# Designing a nanobody against a HAD family hydrolase

The target, a HAD family hydrolase: MIELAVLDMAGTTIDEAGAVYRALRAAVERTGLAVADEDLQTWMGTDKREAIDALVRLGGGTPTPELVEESYAAFAAYLREAYAATPPQPLPGVEQALAELRARGIKVALTTGFSEDVAGPLLAAIGWSTGEGGNLDAVVTSDEVGRGRPAPYLIHRAMEKTGVLDVRSVLAAGDTAVDLQAGTNAGAGVVVGVLTGKVDESYLATHPHTYILASAAEIPALAETAAR

The starting nanobody, numbered sequentially along its chain: EVQLVESGGGLVQPGGSLRLSCAASGFTFSSNSYIGWVRRAPGKGEELVAYIFPDKGKTWYADSVKGRFTISADISKNTAYLQMNSLRVEDTAVYYCARLVLSADGRFVPLYWGQGTLVTVSS

Structure prediction before any mutation:
Amino acid sequence: MIELAVLDMAGTTIDEAGAVYRALRAAVERTGLAVADEDLQTWMGTDKREAIDALVRLGGGTPTPELVEESYAAFAAYLREAYAATPPQPLPGVEQALAELRARGIKVALTTGFSEDVAGPLLAAIGWSTGEGGNLDAVVTSDEVGRGRPAPYLIHRAMEKTGVLDVRSVLAAGDTAVDLQAGTNAGAGVVVGVLTGKVDESYLATHPHTYILASAAEIPALAETAAR
Amino acid sequence: EVQLVESGGGLVQPGGSLRLSCAASGFTFSSNSYIGWVRRAPGKGEELVAYIFPDKGKTWYADSVKGRFTISADISKNTAYLQMNSLRVEDTAVYYCARLVLSADGRFVPLYWGQGTLVTVSS
């Protein structure tokens, strides 16, 4: 019996046209380092400060706290500019899927590798919110936990915010390898990969999971099947 | 409301051909999803007949139909097809179109399921 669906933002519930991928690359390459495509893929879905640190090392640099913060500030600025030019939108069918889950008494939470300074404005721009009249039961950003994905902490914090006690009643879904790892590390009863992000199906399937779906829009049907 | 509607079934003589169609509504087939046909013969359980994963061009056929049946999908028309040639009496069944998901343990689970179309093969 699923009581809580914990879903990633960019690439899972929100179409942001690959802006995060490009902004993260630009933020690291501004330091003079080259970023390999496979390294970017590996670090998609993680906390963005952690991703910057890792990508600087992989590019042959030495990340200092000052460099990481400077690069993060650049990342956030690039992303704001990209979103202003091409506003993010819910992925097709996802708004209806979230509403359907909630109508069945399933709590819905978003988790993200973004800090609040990115996630808050993004959700506001698409009209998504928690609280009375909102469409979400919780949002957990990376600055709320001690470590982002693949750690389970975003998921466990979503459980705290929604009052769900049994992790076996949690469905965790995302479009990156670290999403699947975080769901598995949390002990989630259902771990779902979705194919609406940048990560290839073949790569995603090599990580522990329960199902791979074409889109998060299909989650209500999967949750109904699991309830049988 | 999500629906899968099968058509093209009917009565046909052994050796004949039929083409089944499956029109999806309330959702869109994705090139990144498994689409399949399942049949249930009288007094028998369910048999997965064929599936397709359009993005990779990946198809699979049960041994009982291999070489005789061909599955295809037209994502732009939100439709899947099963071309059935050289039909045999034992192909008599209700044929269901399904959006399938593959679980990590290798089982196909129908996510969306049609009402079925009857194929009768008899002289």

All structures and outcomes here are computed rather than measured, and real binding may differ.

## The CDR3 loop

Q: In what direction, if any, would the binder mutation L111->Q move binding to the target?

A: Sharply downward, by prediction. Binder L111 rests against target E218, A221 and L222, and with glutamine there the nanobody has no reliably predicted pose. A polar amide probably makes a poor substitute for leucine on this largely nonpolar stretch of helix. The starting design remains the incumbent, the best so far, on which each new step builds.

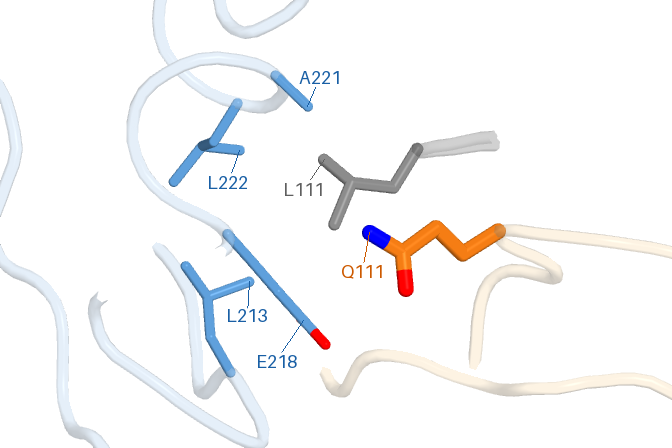
L111->Q near target L213, E218, A221 and L222, with the old side chain gray, the new one orange and target residues blue. These views use one predicted model apiece and draw its polar contacts as dashes; only those that persist from model to model count as bonds in the text.

Q: Suppose Y112->V were present. Would this nanobody become a poorer binder of the target?

A: Yes, a far poorer one is predicted. Binder Y112 lies against target A221, whereas the valine variant cannot be placed with confidence. Alanine offers only a methyl group, and valine may be too short to cover it as the ring does.

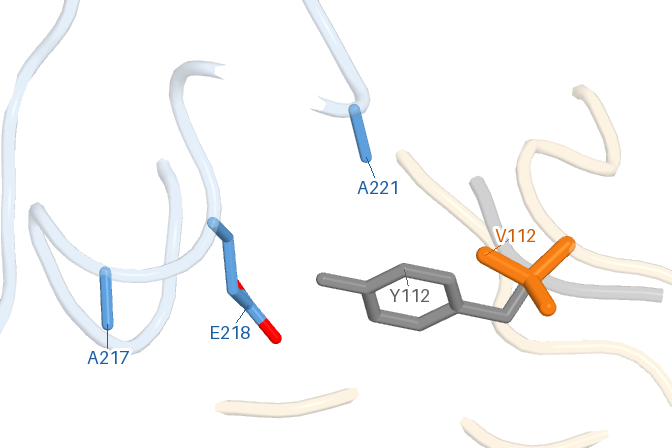
Y112->V, laid onto the incumbent's pose, near target A217, E218 and A221.

Q: Should S103->W be avoided?

A: Yes, predicted binding drops steeply. Binder S103 sits against target Y211, and tryptophan leaves the binding arrangement uncertain. Aromatic rings can stack, but there may be no room here for one so large.

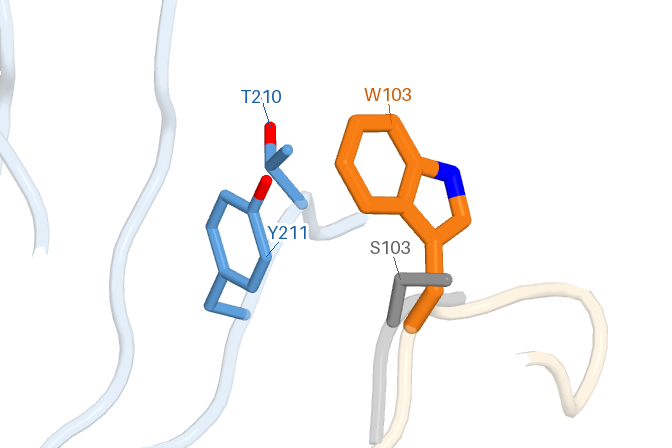
S103->W beside target T210 and Y211.

Q: Would L111->D make the binder better?

A: Probably not; it is predicted to be far worse. Leucine's packing with target E218, A221 and L222 again gives way to an uncertain pose. Aspartate would bring a negative charge close to E218, but neutral glutamine also fails, so lost hydrophobic contact is the likelier common cause.

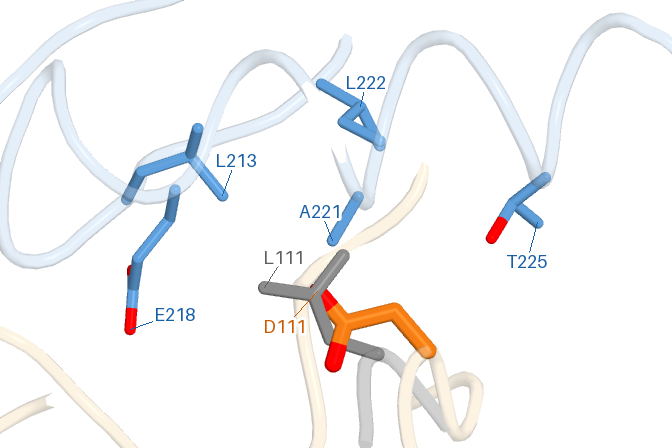
L111->D, laid onto the incumbent's pose, near target L213, E218, A221, L222 and T225.

Q: Which way, if any, would V101->Y move binding?

A: Far downward, as modelled. Binder V101 nestles against target Y211 and L213, and no dependable complex emerges with tyrosine. The site seems to suit a compact hydrophobic group, and a long ring may force the partners apart.

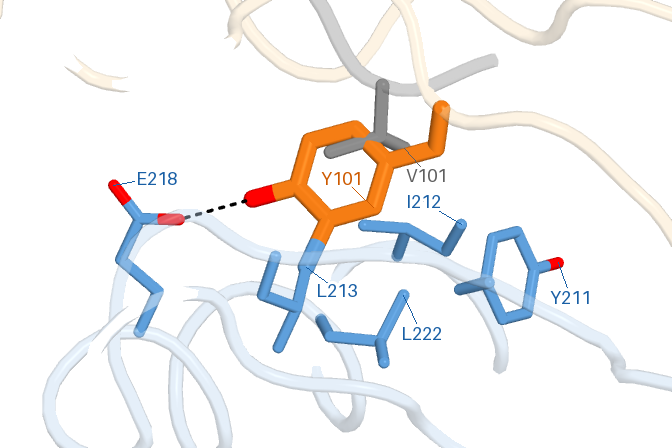
V101->Y among target Y211, I212, L213, E218 and L222.

Q: Suppose the binder carried G106->N. Would it bind more poorly?

A: No, it is predicted to bind better. Neither glycine nor asparagine touches the target consistently at this stage, so the contacts do not explain the gain. Replacing a flexible glycine may steady the loop. G106->N joins the incumbent.

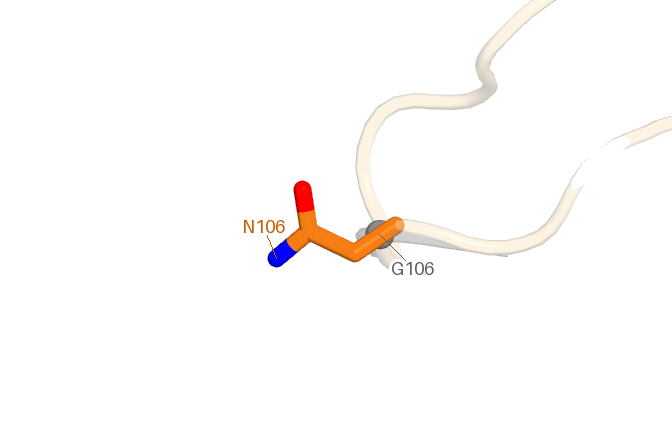
G106->N, with no target residue close enough to be drawn.

## CDR1 and CDR2

Q: Should F53->Y be avoided?

A: Yes, binding is expected to drop. In CDR2, binder F53 leans on target E201, while tyrosine only grazes target L195. Binder N32 gains a contact with target A214, but this does not compensate. The added hydroxyl may keep the ring from settling in its former place.

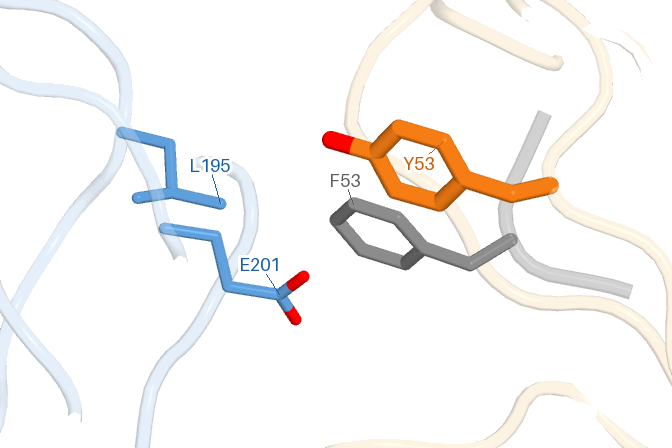
F53->Y near target L195 and E201.

Q: Would S33->V improve the binder?

A: Probably not; the prediction is much worse. At this CDR1 position, serine and valine both just brush target A214. Elsewhere, binder L102 gains a backbone hydrogen bond with target I212, but binder F53 loses its packing against target E201. A branched, nonpolar side chain may disturb the neighbouring loops.

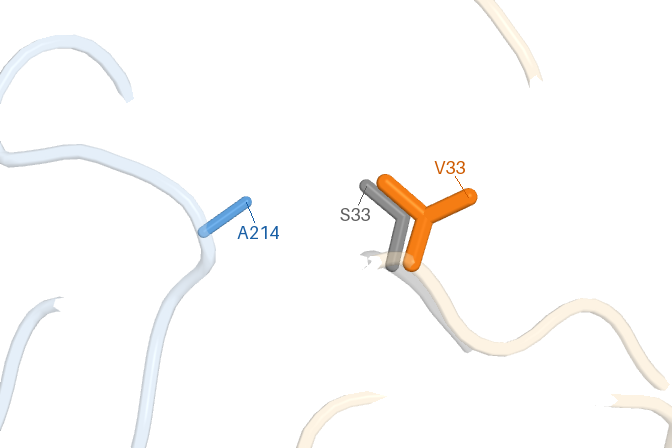
S33->V beside target A214.

Q: In what direction, if any, would N32->K shift binding?

A: Upward, by prediction. Like the asparagine it replaces in CDR1, lysine lies against target L195 and hydrogen-bonds to its backbone. The gains are elsewhere: binder Y34 meets target E201, and binder L102 both packs against target I212 and forms a backbone hydrogen bond with it. The longer side chain may let the loops seat more closely. The incumbent now carries N32->K and G106->N.

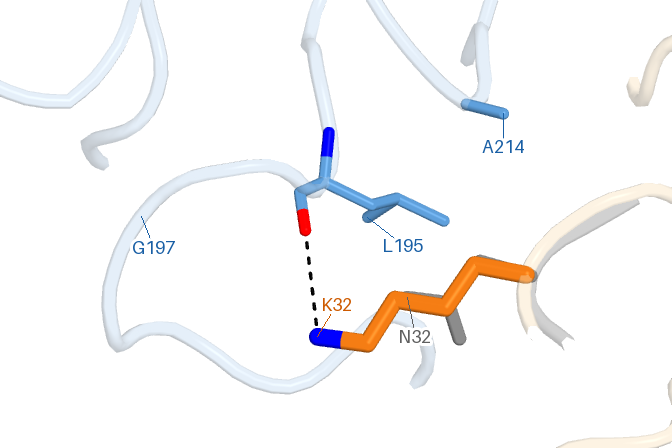
N32->K near target L195, G197 and A214.

Q: Suppose S33->I were added. Would the result be a poorer binder?

A: Yes, a much poorer one, as computed. Isoleucine, like serine, hardly reaches target A214. Meanwhile binder K32 loses its hydrogen bond to the target L195 backbone, and binder F53 comes away from target L195 and E201. As with valine, branched bulk appears to displace useful neighbours.

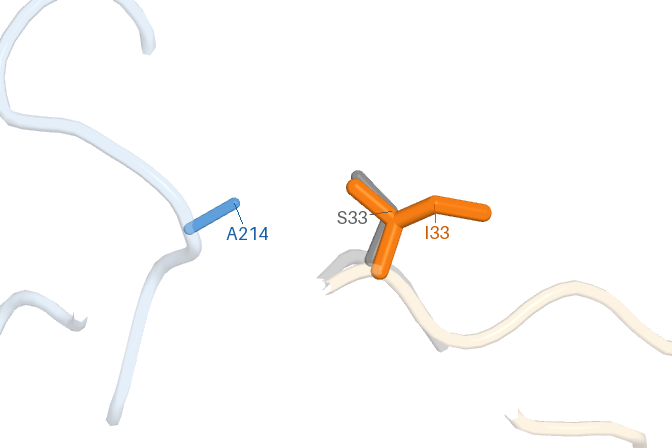
S33->I beside target A214.

Q: Is D55->N a mutation to avoid?

A: Yes, modelled binding falls sharply. Neither side chain at this CDR2 position makes lasting contact with the target, yet binder L102 loses its packing against target I212. The aspartate may help shape the binder's own loop, but the contacts do not account for so large a loss.

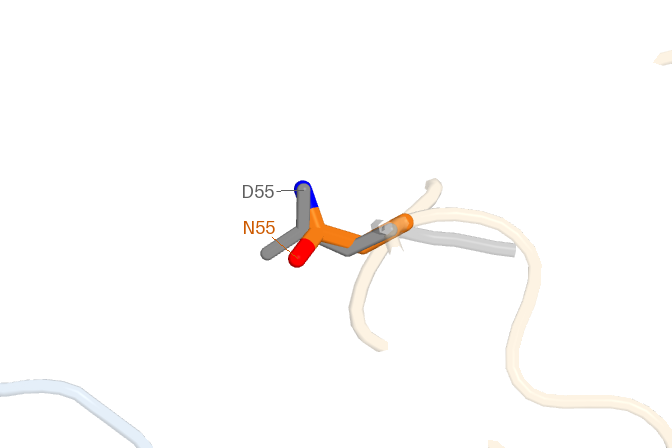
D55->N, with no target residue near enough to be drawn.

## CDR3 and CDR1

Q: Would S103->L make the binder better?

A: Probably not; it looks far worse in the prediction. Leucine keeps serine's contact with target Y211, and binder A104 now touches target H209, but binder L102 no longer packs against target I212. Together with the tryptophan result, this suggests that position 103 needs to stay small for CDR3 to lie properly.

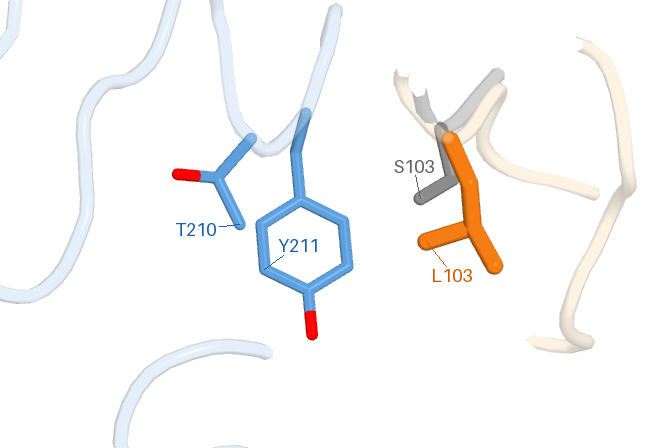
S103->L beside target T210 and Y211.

Q: Which way, if any, would F108->L move binding?

A: Upward, as modelled. Neither residue at this CDR3 position is in steady contact with the target, so the effect is probably indirect. Binder L102 gains packing against target E201, binder S103 makes a backbone hydrogen bond to target H209, and binder N106 hydrogen-bonds to the backbone of target A205. The smaller side chain may allow the loop to settle closer. F108->L is kept, alongside N32->K and G106->N.

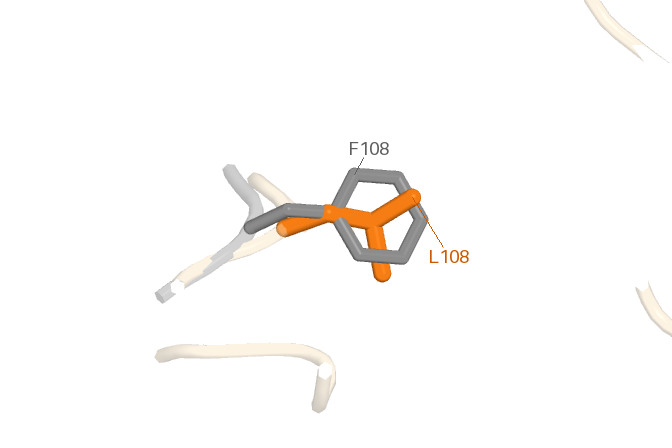
F108->L, with no target residue close enough to be drawn.

Q: Suppose S33->I were made in this new incumbent. Would it become a poorer binder?

A: Yes, a poorer one is predicted, though the penalty is smaller than before. Both side chains still only skim target A214, and binder K32 again loses its hydrogen bond to the target L195 backbone. This time binder F53 keeps its contacts, which may explain the milder loss.

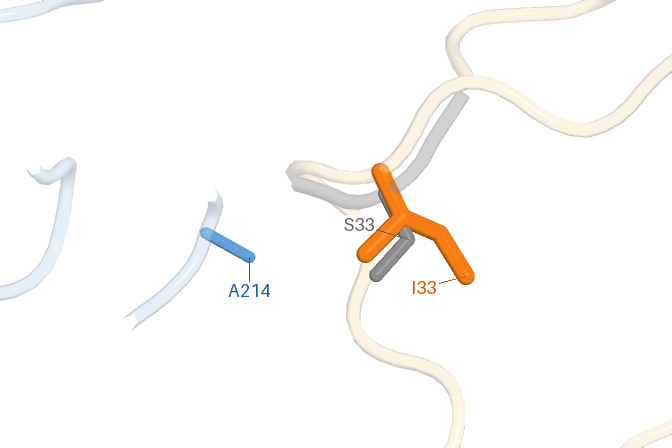
S33->I in the design carrying F108->L, beside target A214.

Q: Should L102->F be avoided?

A: Yes, expected binding drops a long way. Binder L102 fits against target E201 and I212, and its backbone hydrogen-bonds with that of I212. With phenylalanine, no trustworthy pose is found. The larger, rigid ring may not fit where the two backbones draw so close.

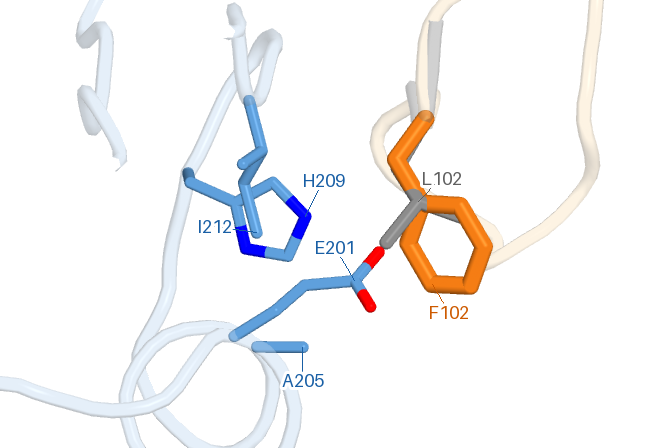
L102->F among target E201, A205, H209 and I212.

Q: Would Y34->F give a better binder?

A: Probably not; predicted binding looks about unchanged. In CDR1, binder Y34 rests on target E201 and hydrogen-bonds to it. Phenylalanine keeps the packing and gives up the bond, which suggests that the hydroxyl adds little, perhaps because water can take its place. The incumbent keeps tyrosine.

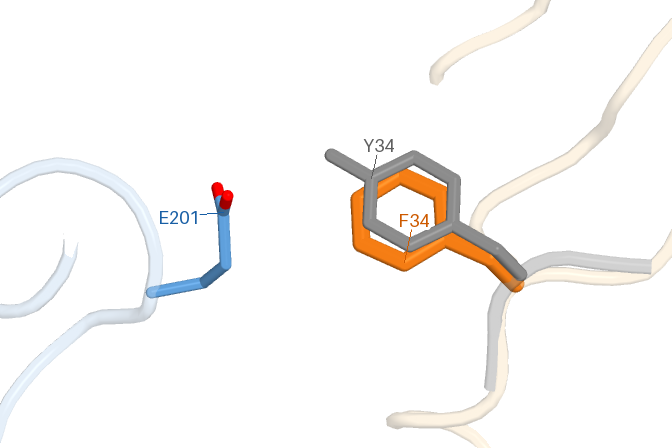
Y34->F beside target E201.

Q: In what direction, if any, would N106->S move binding?

A: Downward, by prediction. Binder N106 now hydrogen-bonds to target H209 and the backbone of target A205, whereas serine makes no consistent contact. The backbone hydrogen bond from binder S103 to target H209 also goes, as does the salt bridge between binder K56 and target D200. Serine is probably too short to reach asparagine's partners, and N106 stays.

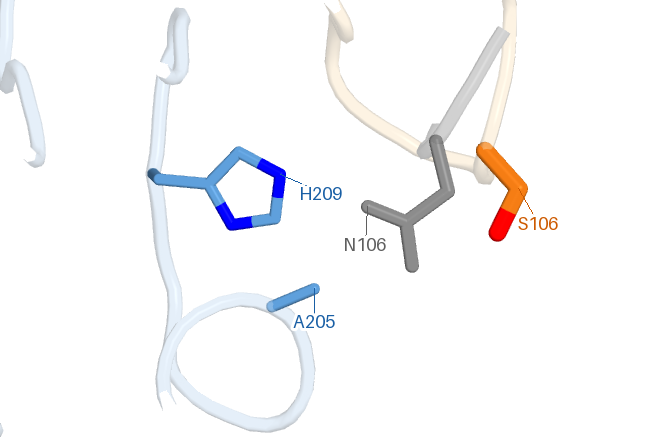
N106->S near target A205 and H209.

## The whole interface

The best design overall carries N32->K, G106->N and F108->L. It is predicted to bind far better than the starting nanobody, with a confidently modelled interface.

Its sequence: EVQLVESGGGLVQPGGSLRLSCAASGFTFSSKSYIGWVRRAPGKGEELVAYIFPDKGKTWYADSVKGRFTISADISKNTAYLQMNSLRVEDTAVYYCARLVLSADNRLVPLYWGQGTLVTVSS

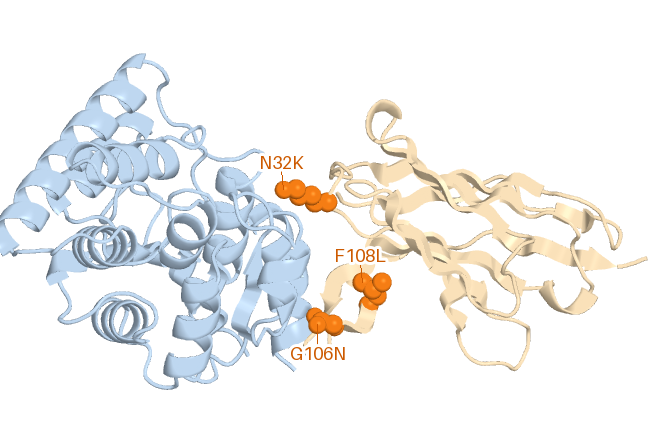
The final complex, with the target pale blue, the binder pale orange and the side chains from N32->K, G106->N and F108->L as orange spheres.

The predictions favor a binder whose CDR3 lays closely fitted hydrophobic side chains along the target's strand and the adjoining helices. Binder V101 meets target Y211 and L213, binder L102 meets target E201 and I212, and binder L111 and Y112 cover the helix around target A221. Hydrogen bonds align the loop: the backbones of binder L102 and A104 pair with target I212 and T210, while a small serine at binder 103 and an asparagine at 106 engage the region around target H209. At binder 108, leucine is preferred to phenylalanine despite making no steady contact.

Around target L195 and E201, the predictions favor lysine at binder 32, phenylalanine at 53, and either tyrosine or phenylalanine at 34. Binder K56 and R99 form salt bridges with target D200 and E218, although no step tests these positions directly.

In the binder, the predictions disfavor polar or charged replacements at 111, valine at 112, aromatic bulk at 101 to 103, leucine at 103, branched hydrophobic residues at 33, tyrosine at 53, asparagine at 55 and serine at 106.